The target is the protein component of ribonuclease P from an Actinomycetota bacterium: MLARDQRLHPRSRVRSTIRHGRRVRSGPIVVHYVPDLARPRAAVVVGRGFGGAVQRHRRQRQVRHALADVWDRLPGGSYVVRALPADATYQELTHSLEAAVSRL

The starting binder is a nanobody (VHH) of 123 residues: QVQLQESGGGLVQAGGSLRLSCTASGRTSSIIAMGWFRQAPGKEREFVATVNLIIDTLDYADSVKGRFTISRDNAKNTVYLQMNSLKPEDTAVYYCAAAPVRSEYGPNYLDYWGQGTQVTVSS

A model of the two together, with the target as the first chain:
Amino acid sequence: MLARDQRLHPRSRVRSTIRHGRRVRSGPIVVHYVPDLARPRAAVVVGRGFGGAVQRHRRQRQVRHALADVWDRLPGGSYVVRALPADATYQELTHSLEAAVSRL
Amino acid sequence: QVQLQESGGGLVQAGGSLRLSCTASGRTSSIIAMGWFRQAPGKEREFVATVNLIIDTLDYADSVKGRFTISRDNAKNTVYLQMNSLKPEDTAVYYCAAAPVRSEYGPNYLDYWGQGTQVTVSS
């Protein structure tokens, strides 16, 4: 789970990161990344293609947990992690996230 | 490839102000952020402030918010750190740093660093 100081805010920075960030797709996720000297901050985005609010909230929690697992390996900067509408286990999400991070 | 030159360090009394400058030269088109770190004796280097050159955002360490301001002069590839309300705990060597465009396939990326400038705040 991401701490308050690990979250990317406000929404304008989330949009800037998506618009200008380097884009890496890994399986069921897309990572947008803008490098910076500051410590990492991240936002998780789950699209409407995931069905209802409960399903989206669950996937958001899964991705946030996966981010926490890799946090110490993240280079500094701004991250937006988008979950694509696909079936994936938590282990698959974590592996995909680790793979995306290694390609940054 | 990129060289960073700091200036503006010195001795100042508590409550005073100081302005640091850092000019980048060389392949400066590859730089995506510039900023400042500091290292006090016996402590690890810590982040102070950054300006992101891609999205024009500023970030500060909590310990300096409200007292320090980072700014840039795009035409001169220069960033400034205006340090106000200085305290003895701000005493440190201040390093300019620059982040390059990162490789798509490498976990090994190197920031560029200046040689540092001493800031000493006396009470």
């Amino acid at each position: 789970m991401l701490a308050r100081d690990q979250r990317l805010h406000p929404r304008s920075r989330v949009r800037s990161t998506i618009r200008h960030g380097r884009r890496v797709r890994s399986g069921p996720i897309v990572v947008h990344y803008v490098p910076d000297l500051a410590r990492p901050r991240a936002a998780v985005v789950v699209g409407r293609g995931f069905g209802g609010a409960v399903q989206r909230h669950r996937r958001q929690r899964q991705v946030r947990h996966a981010l926490a697992d890799v946090w110490d390996r993240l280079p500094g900067g701004s991250y937006v992690v988008r979950a694509l509408p696909a079936d994936a286990t938590y282990q698959e999400l974590t592996h995909s996230l680790e793979a995306a991070v290694s390609r940054l | 490839q990129v060289q960073l030159q700091e200036s503006g360090g010195g001795l100042v009394q508590a409550g005073g102000s100081l302005r640091l400058s850092c000019t980048a030269s060389g392949r400066t088109s590859s730089i995506i952020a510039m900023g400042w770190f500091r290292q006090a004796p016996g402590k690890e280097r810590e982040f102070v402030a950054t300006v992101n050159l891609i999205i024009d955002t500023l970030d500060y360490a909590d310990s300096v918010k409200g007292r320090f301001t980072i700014s840039r002069d795009n035409a001169k590839n220069t960033v400034y750190l205006q340090m106000n309300s200085l305290k003895p705990e701000d005493t440190a060597v201040y390093y300019c740093a620059a982040a390059p465009v990162r490789s798509e396939y490498g976990p090994n990326y190197l920031d560029y660093w200046g040689q540092g400038t001493q800031v000493t705040v006396s009470s």

The site centres on a target loop, D36, L37 and A38, following a strand that ends in V34 and P35. Beside it lie a helix carrying R13, S16, T17 and H20, and the strand residues R22 and R41. The nanobody surrounds L37 with A33, F37, T50, A97, A99 and D111, and hydrogen-bonds to D36 through T50 and N52. Its CDR2 reaches the helix, and its CDR3 reaches R22.

Numbering is sequential along each chain rather than by an antibody scheme, and all mutations are in the binder. Every structure and binding change here is a computational prediction, not an observation.

## Design 1: T50->Q, I55->W

Relative to the starting design, T50->Q with I55->W makes the predicted interaction weaker. In CDR2, Q50 keeps the hydrogen bond to target D36 and adds one to the L37 backbone, but binder N52 loses its hold on D36. W55 still lies against target H20 and V34 but gives up S16. The longer glutamine may displace its neighbour, though the tryptophan could equally be responsible.

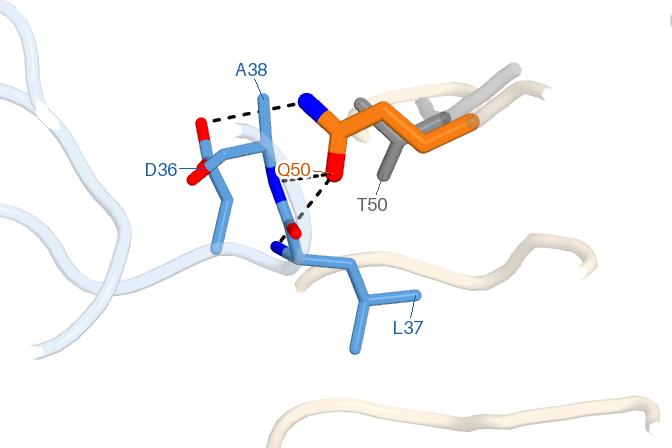
T50->Q beside target D36, L37 and A38, with the old side chain gray, the new one orange and target residues blue. The close-ups each come from a single predicted structure, whose polar contacts are dashed; the discussion ignores those that don't recur across predictions.

## Design 2: A97->E, Y105->I

It seems from the prediction that the A97->E, Y105->I variant binds less strongly than the working design. No reliable binding pose emerges. Of these CDR3 residues, Y105 only grazes the target around R22 and R103, whereas A97 sits against target L37. A carboxylate pressed onto a leucine is the likelier problem, although the mutations are not separated.

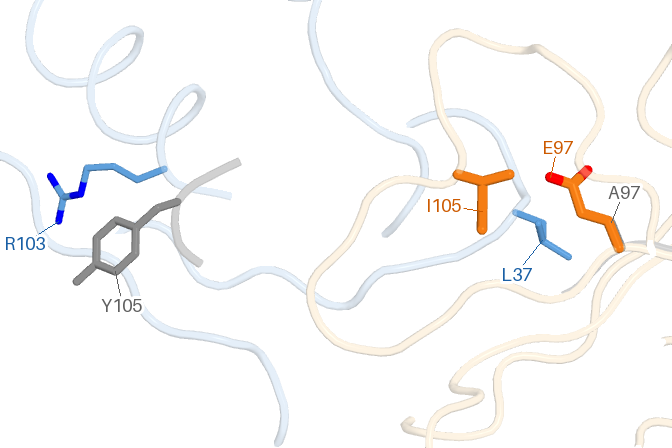
Y105->I and A97->E laid onto the earlier pose, with target L37 and R103.

## Design 3: G35->D

G35->D is computed to impair binding severely. Binder G35, in CDR1, only brushes target L37, and with aspartate there the complex cannot be placed with confidence. This single mutation suggests that the glycine leaves room for the leucine, in a space that tolerates added bulk or charge poorly.

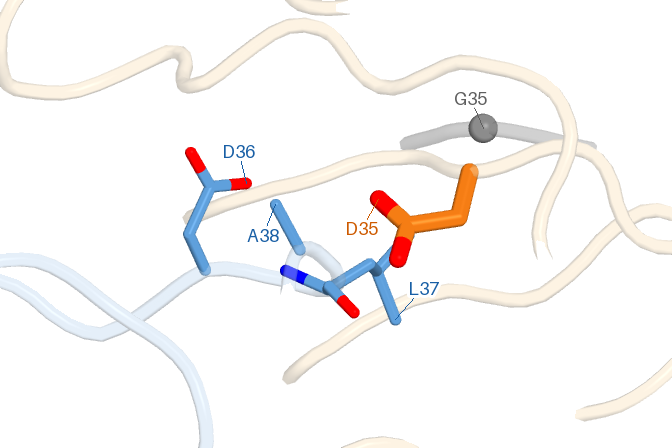
G35->D laid onto the earlier pose, near target D36, L37 and A38.

## Design 4: M34->T

What M34->T produces in the model is essentially unaltered binding. Either side chain at this CDR1 position makes only marginal contact with target L37. Elsewhere, binder I54 gains contact with target V34 while binder T50 slips off L37. The starting sequence remains the working design.

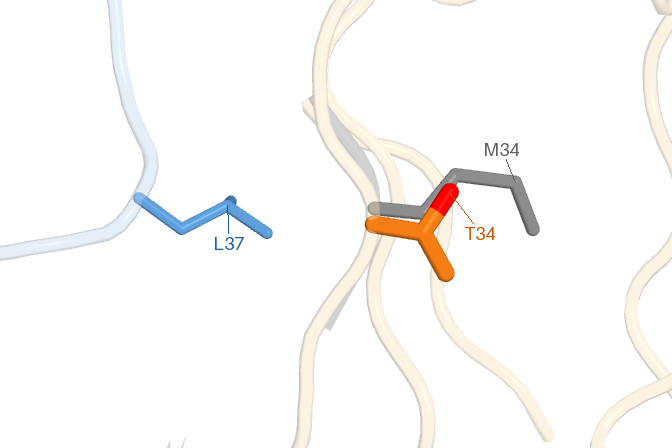
M34->T with target L37.

## Design 5: P100->A, Y105->D, G106->L

Relative to the working design, P100->A, Y105->D and G106->L together make the predicted interaction stronger. None of the new CDR3 residues touches the target steadily. The gains lie elsewhere: binder P107 meets target R22, Y109 meets target P35, and I54 meets target V34. The loop probably settles differently, but no one mutation can be credited. All three are carried forward.

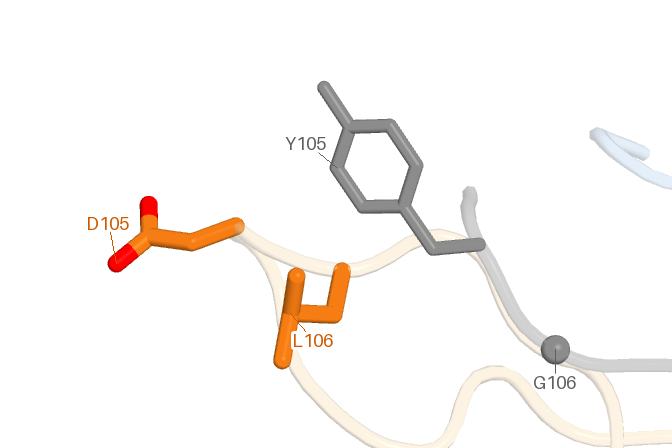
Y105->D and G106->L, with the old binder laid onto the new pose and no target residue close enough to draw.

## Design 6: N52->K, P107->W

The N52->K, P107->W variant seems, by prediction, to bind far less strongly than the working design. It has no dependable pose. Binder N52 hydrogen-bonds to both target D36 and the P35 backbone, an arrangement the longer lysine is unlikely to reproduce, even with a charge that suits D36. Tryptophan may also be too large where P107 rests on target R22.

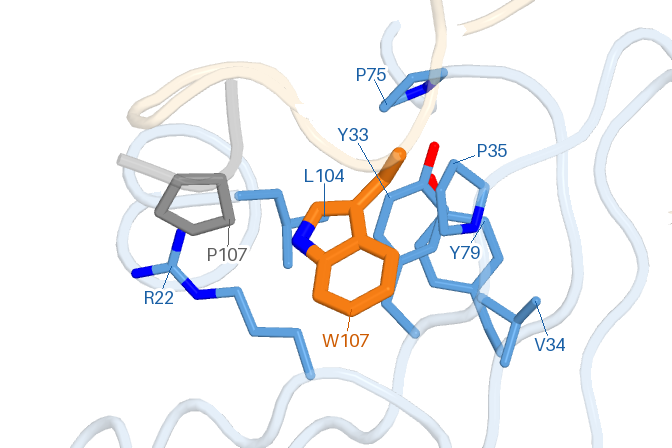
P107->W laid onto the earlier pose, among target residues including R22, Y33, P35 and L104.

## Design 7: A33->S, N52->F, I55->V

For A33->S, N52->F and I55->V, the model gives greatly impaired binding. Again the pose is uncertain, so only the old contacts can guide us. Phenylalanine cannot make the hydrogen bonds of N52, serine adds polarity against target D36 and L37, and valine shortens the reach toward target S16 and V34. Losing N52 is a plausible cause, shared with the previous design but isolated in neither.

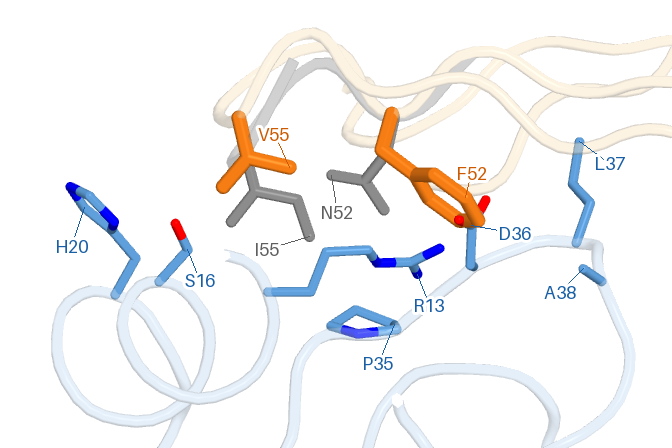
N52->F and I55->V laid onto the earlier pose, with target residues including S16, H20, P35 and D36.

## Design 8: G35->I, T50->E

What G35->I with T50->E produces is much weaker predicted binding. No convincing complex forms. Isoleucine would crowd the space beside target L37, and glutamate would replace a hydrogen-bond donor to target D36 with a like charge. Either could suffice, but the result fits the idea that binder position 35 must stay small.

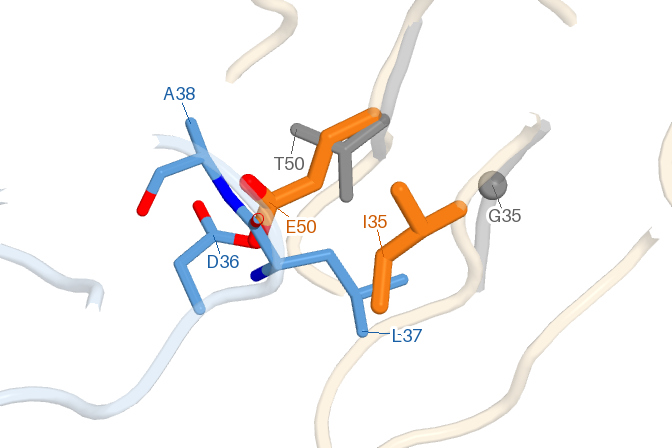
T50->E and G35->I laid onto the earlier pose, beside target D36, L37 and A38.

## Design 9: A99->L

Relative to the working design, A99->L makes the computed interaction stronger. The CDR3 alanine touches only target L37, while leucine spans P35, D36 and L37. Binder I54 also shifts from target H20 to P35. With only one mutation, the inference is fairly direct: leucine fills space along the target loop that alanine leaves empty. L99 is kept.

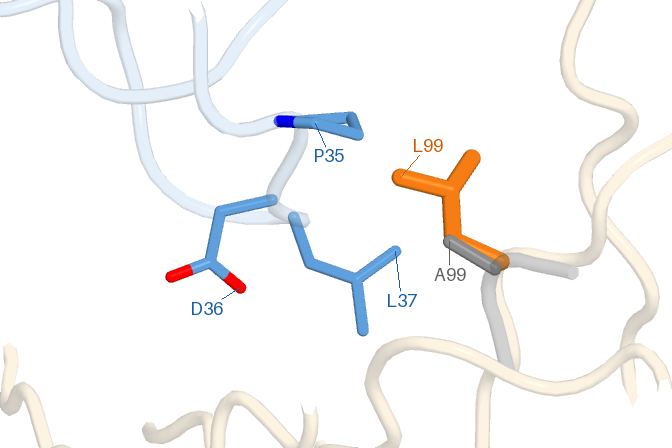
A99->L against target P35, D36 and L37.

## Design 10: I55->Q, S103->G

It seems that the I55->Q, S103->G variant binds more strongly than the working design, as modelled. Binder I55 simply rests on target S16, H20 and V34. Glutamine keeps V34 and hydrogen-bonds to S16 and T17, a good chemical match for these helix hydroxyls. Binder position 103 has no steady contact either way, though glycine could affect the shape of CDR3. Both mutations join the working design.

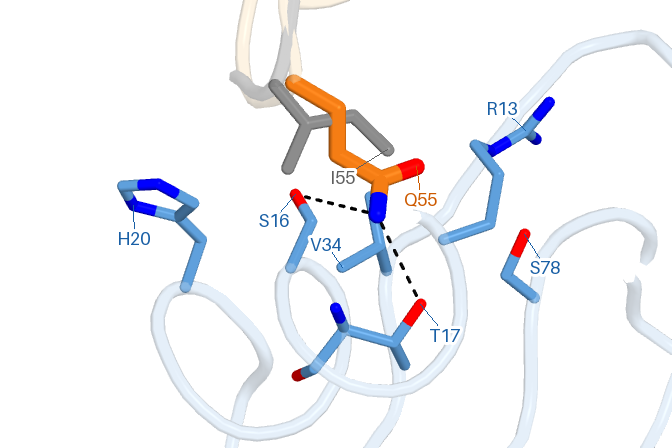
I55->Q with target residues including S16, T17, H20 and V34.

## Design 11: D59->T, Y109->F

The model reports roughly unaltered binding for D59->T with Y109->F. In this pose binder D59, in CDR2, forms a salt bridge with target R13 but sits near the like charge of D36. Threonine hydrogen-bonds to R13 without that repulsion, perhaps an even trade. F109 lies on target P35 as the tyrosine does. Neither mutation is kept.

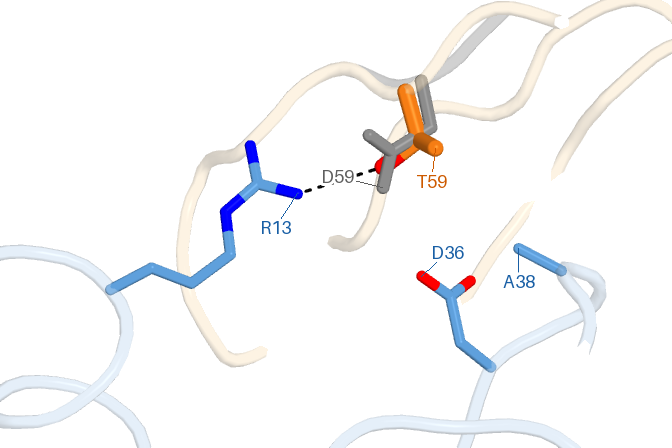
D59->T near target R13, D36 and A38.

## Design 12: Y109->T

What Y109->T produces on its own is little change in predicted binding. Threonine still touches target P35, so an aromatic ring appears unnecessary here, at least in this background. Binder T50 gains contact with target L37 while I54 loses target P35. The working design retains Y109.

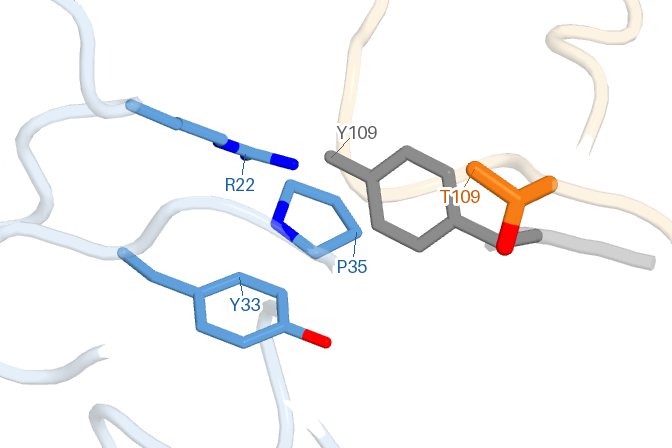
Y109->T with target R22, Y33 and P35.

## Design 13: P107->L, L110->E

Relative to the working design, P107->L with L110->E strengthens the predicted interaction. Where the proline touches only target R22, leucine also reaches target Y33 and L104, a good hydrophobic fit. Its CDR3 neighbours engage too: D105 forms a salt bridge with R22, and L106 leans on the same arginine. Binder position 110 has no steady contact before or after, although an indirect contribution cannot be excluded. Both mutations are carried forward.

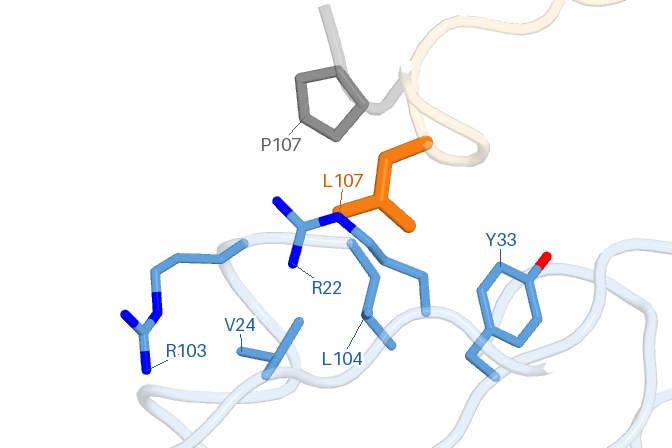
P107->L among target R22, V24, Y33, R103 and L104.

## Design 14: N52->V, T57->Y, Y109->V

The N52->V, T57->Y, Y109->V variant appears in the model to bind less strongly than the working design. V52 touches target D36 but cannot hydrogen-bond to it or to the P35 backbone. V109 keeps P35 but loses the hydrogen bond that Y109 now makes to target Y33. Y57 gains a hydrogen bond to target R13, while binder D59 loses its salt bridge there. The lost polar contacts probably outweigh the new ones.

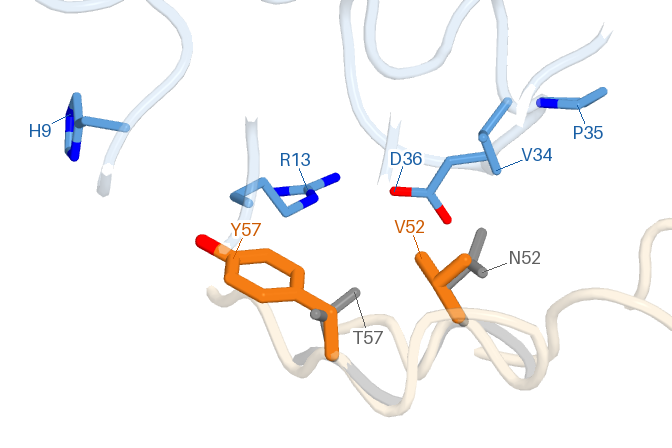
N52->V and T57->Y with target H9, R13, V34, P35 and D36.

## Design 15: D59->S, L106->G

Binding is computed to be impaired by D59->S with L106->G. Binder D59 by now pairs with both target R13 and R41, whereas serine offers only a hydrogen bond to R13. Glycine removes the contact of L106 with target R22 and P35. Binder D105 also loses its salt bridge and L107 leaves target Y33, suggesting that the leucine helps hold this stretch of CDR3 in place.

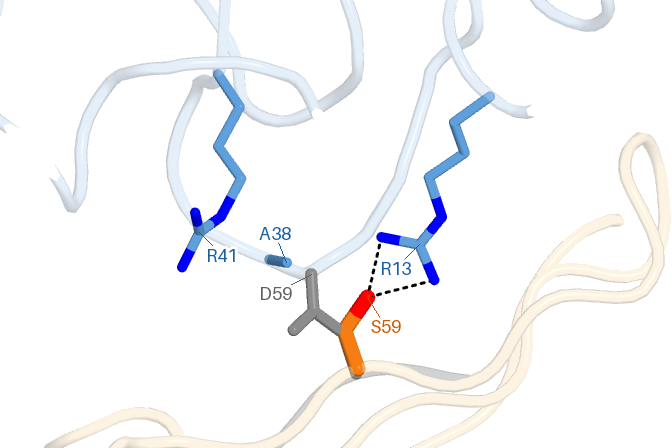
D59->S beside target R13, A38 and R41.

## Design 16: L99->F, L107->T

What L99->F with L107->T produces is weaker binding in the prediction. Both new residues keep their predecessors' partners: target P35, D36 and L37 for F99, and target R22, Y33 and L104 for T107, which even adds a hydrogen bond to R22. Binder L106 does come off R22, and binder D62 approaches the like charge of target D5. The contacts explain this result only partly.

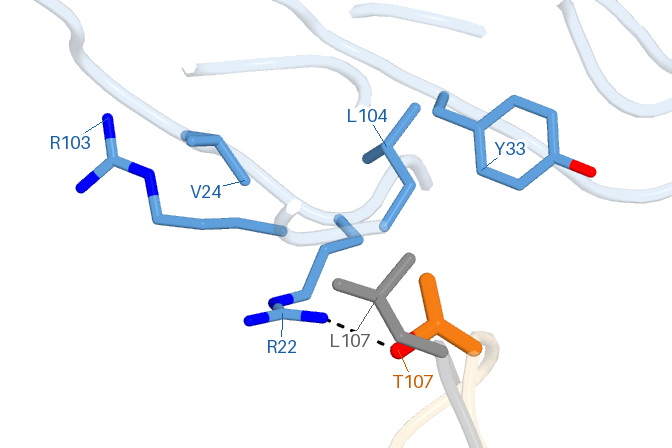
L107->T among target R22, V24, Y33, R103 and L104.

## Design 17: D59->Y, L99->S, Y109->T

Relative to the working design, D59->Y, L99->S and Y109->T make the predicted interaction far weaker. Y59 rests on target A38 and R41 without the salt bridges, and T109 cannot keep the hydrogen bond to target Y33. S99 scarcely reaches target L37, which also loses binder F47. Given the earlier gain from leucine at 99, stripping this hydrophobic cover is probably a substantial part of the cost.

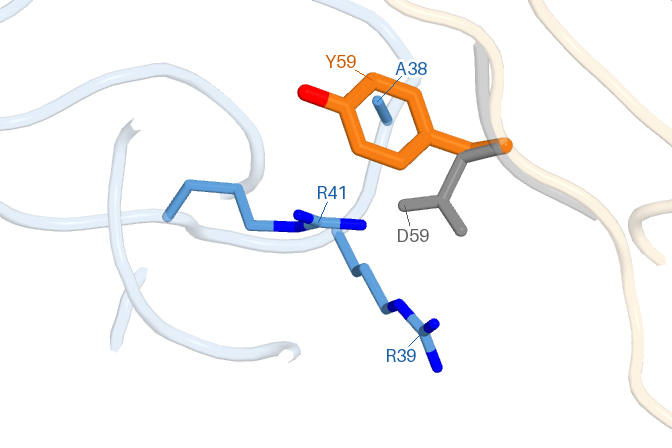
D59->Y with target A38, R39 and R41, the old binder laid onto the new pose.

## Design 18: I32->L, L99->P, D105->N

It seems from the model that the I32->L, L99->P, D105->N variant binds far less strongly than the working design. L32 in CDR1 still meets target P35, and P99 keeps the same partners as leucine. Neutral N105, however, loses the salt bridge to target R22, and binder L106 and L107 both leave that arginine. The missing charge, a proline-distorted backbone, or both may unseat CDR3.

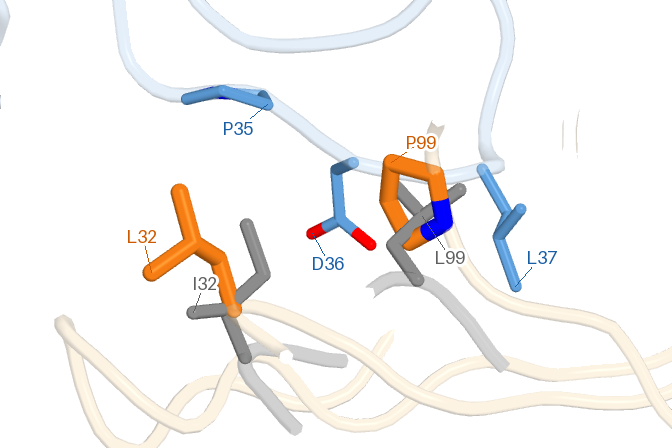
L99->P and I32->L against target P35, D36 and L37.

## Design 19: T50->V, D59->S

For T50->V with D59->S, the model gives essentially unaltered binding. Valine, similar in shape to threonine, stays against target D36 and L37 without the hydrogen bond. S59 again trades the salt bridges for a hydrogen bond to target R13. Unless the mutations offset each other, these polar contacts are dispensable, which points to L106->G as the likelier cost in design 15. The working design stays as it is.

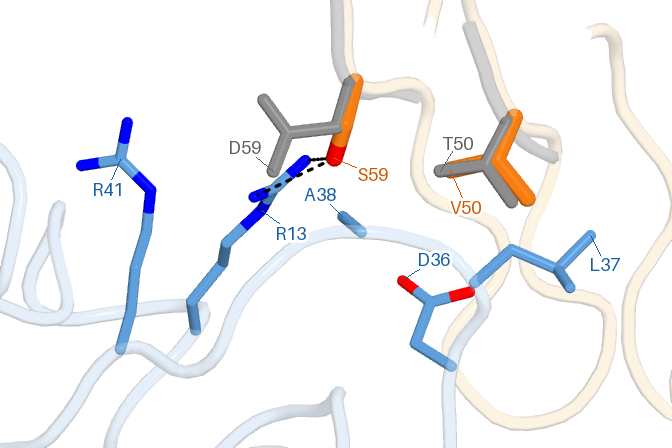
T50->V and D59->S with target R13, D36, L37, A38 and R41.

## The final design

The best overall is design 13, carrying I55->Q, A99->L, P100->A, S103->G, Y105->D, G106->L, P107->L and L110->E. It has a confidently modelled interface and is predicted to bind far better than the starting nanobody.

Its sequence is: QVQLQESGGGLVQAGGSLRLSCTASGRTSSIIAMGWFRQAPGKEREFVATVNLIQDTLDYADSVKGRFTISRDNAKNTVYLQMNSLKPEDTAVYYCAALAVRGEDLLNYEDYWGQGTQVTVSS

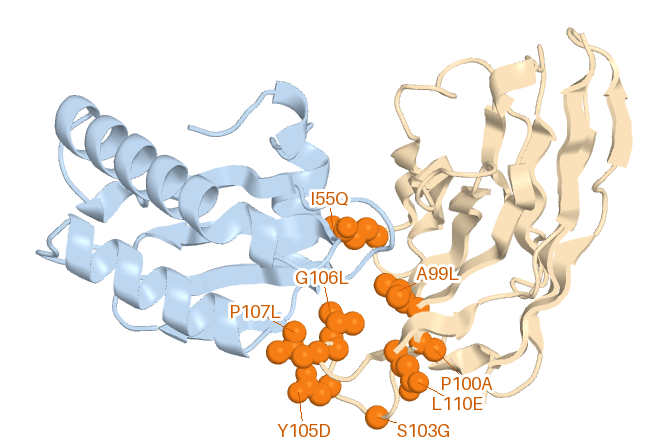
The final complex, with the target pale blue, the binder pale orange and side chains that differ from the start as orange spheres.

## What the predictions favor

The predictions favor a close hydrophobic enclosure for target L37, built from binder F37, F47, A97 and L99, with glycine at 35 leaving room. Leucine at 99, covering target P35 to L37, is the one gain tied to a single mutation. Designs that add charge or bulk at binder 35, or charge at 97, fare poorly.

On the polar side, the predictions favor N52 to hydrogen-bond with target D36 and the P35 backbone, and Q55 for target S16 and T17. Every design replacing N52 does worse, though always alongside other mutations. Position 50 appears to suit a compact threonine or valine better than glutamine or glutamate. Position 59 accepts aspartate, serine or threonine facing target R13.

Around target R22, Y33 and L104, the favored arrangement is an acidic D105 followed by leucines at 106 and 107, with the more permissive position 109 resting on target P35. The changes to avoid are those that crowd L37, remove the hydrogen bonds of N52, or pull CDR3 away from R22.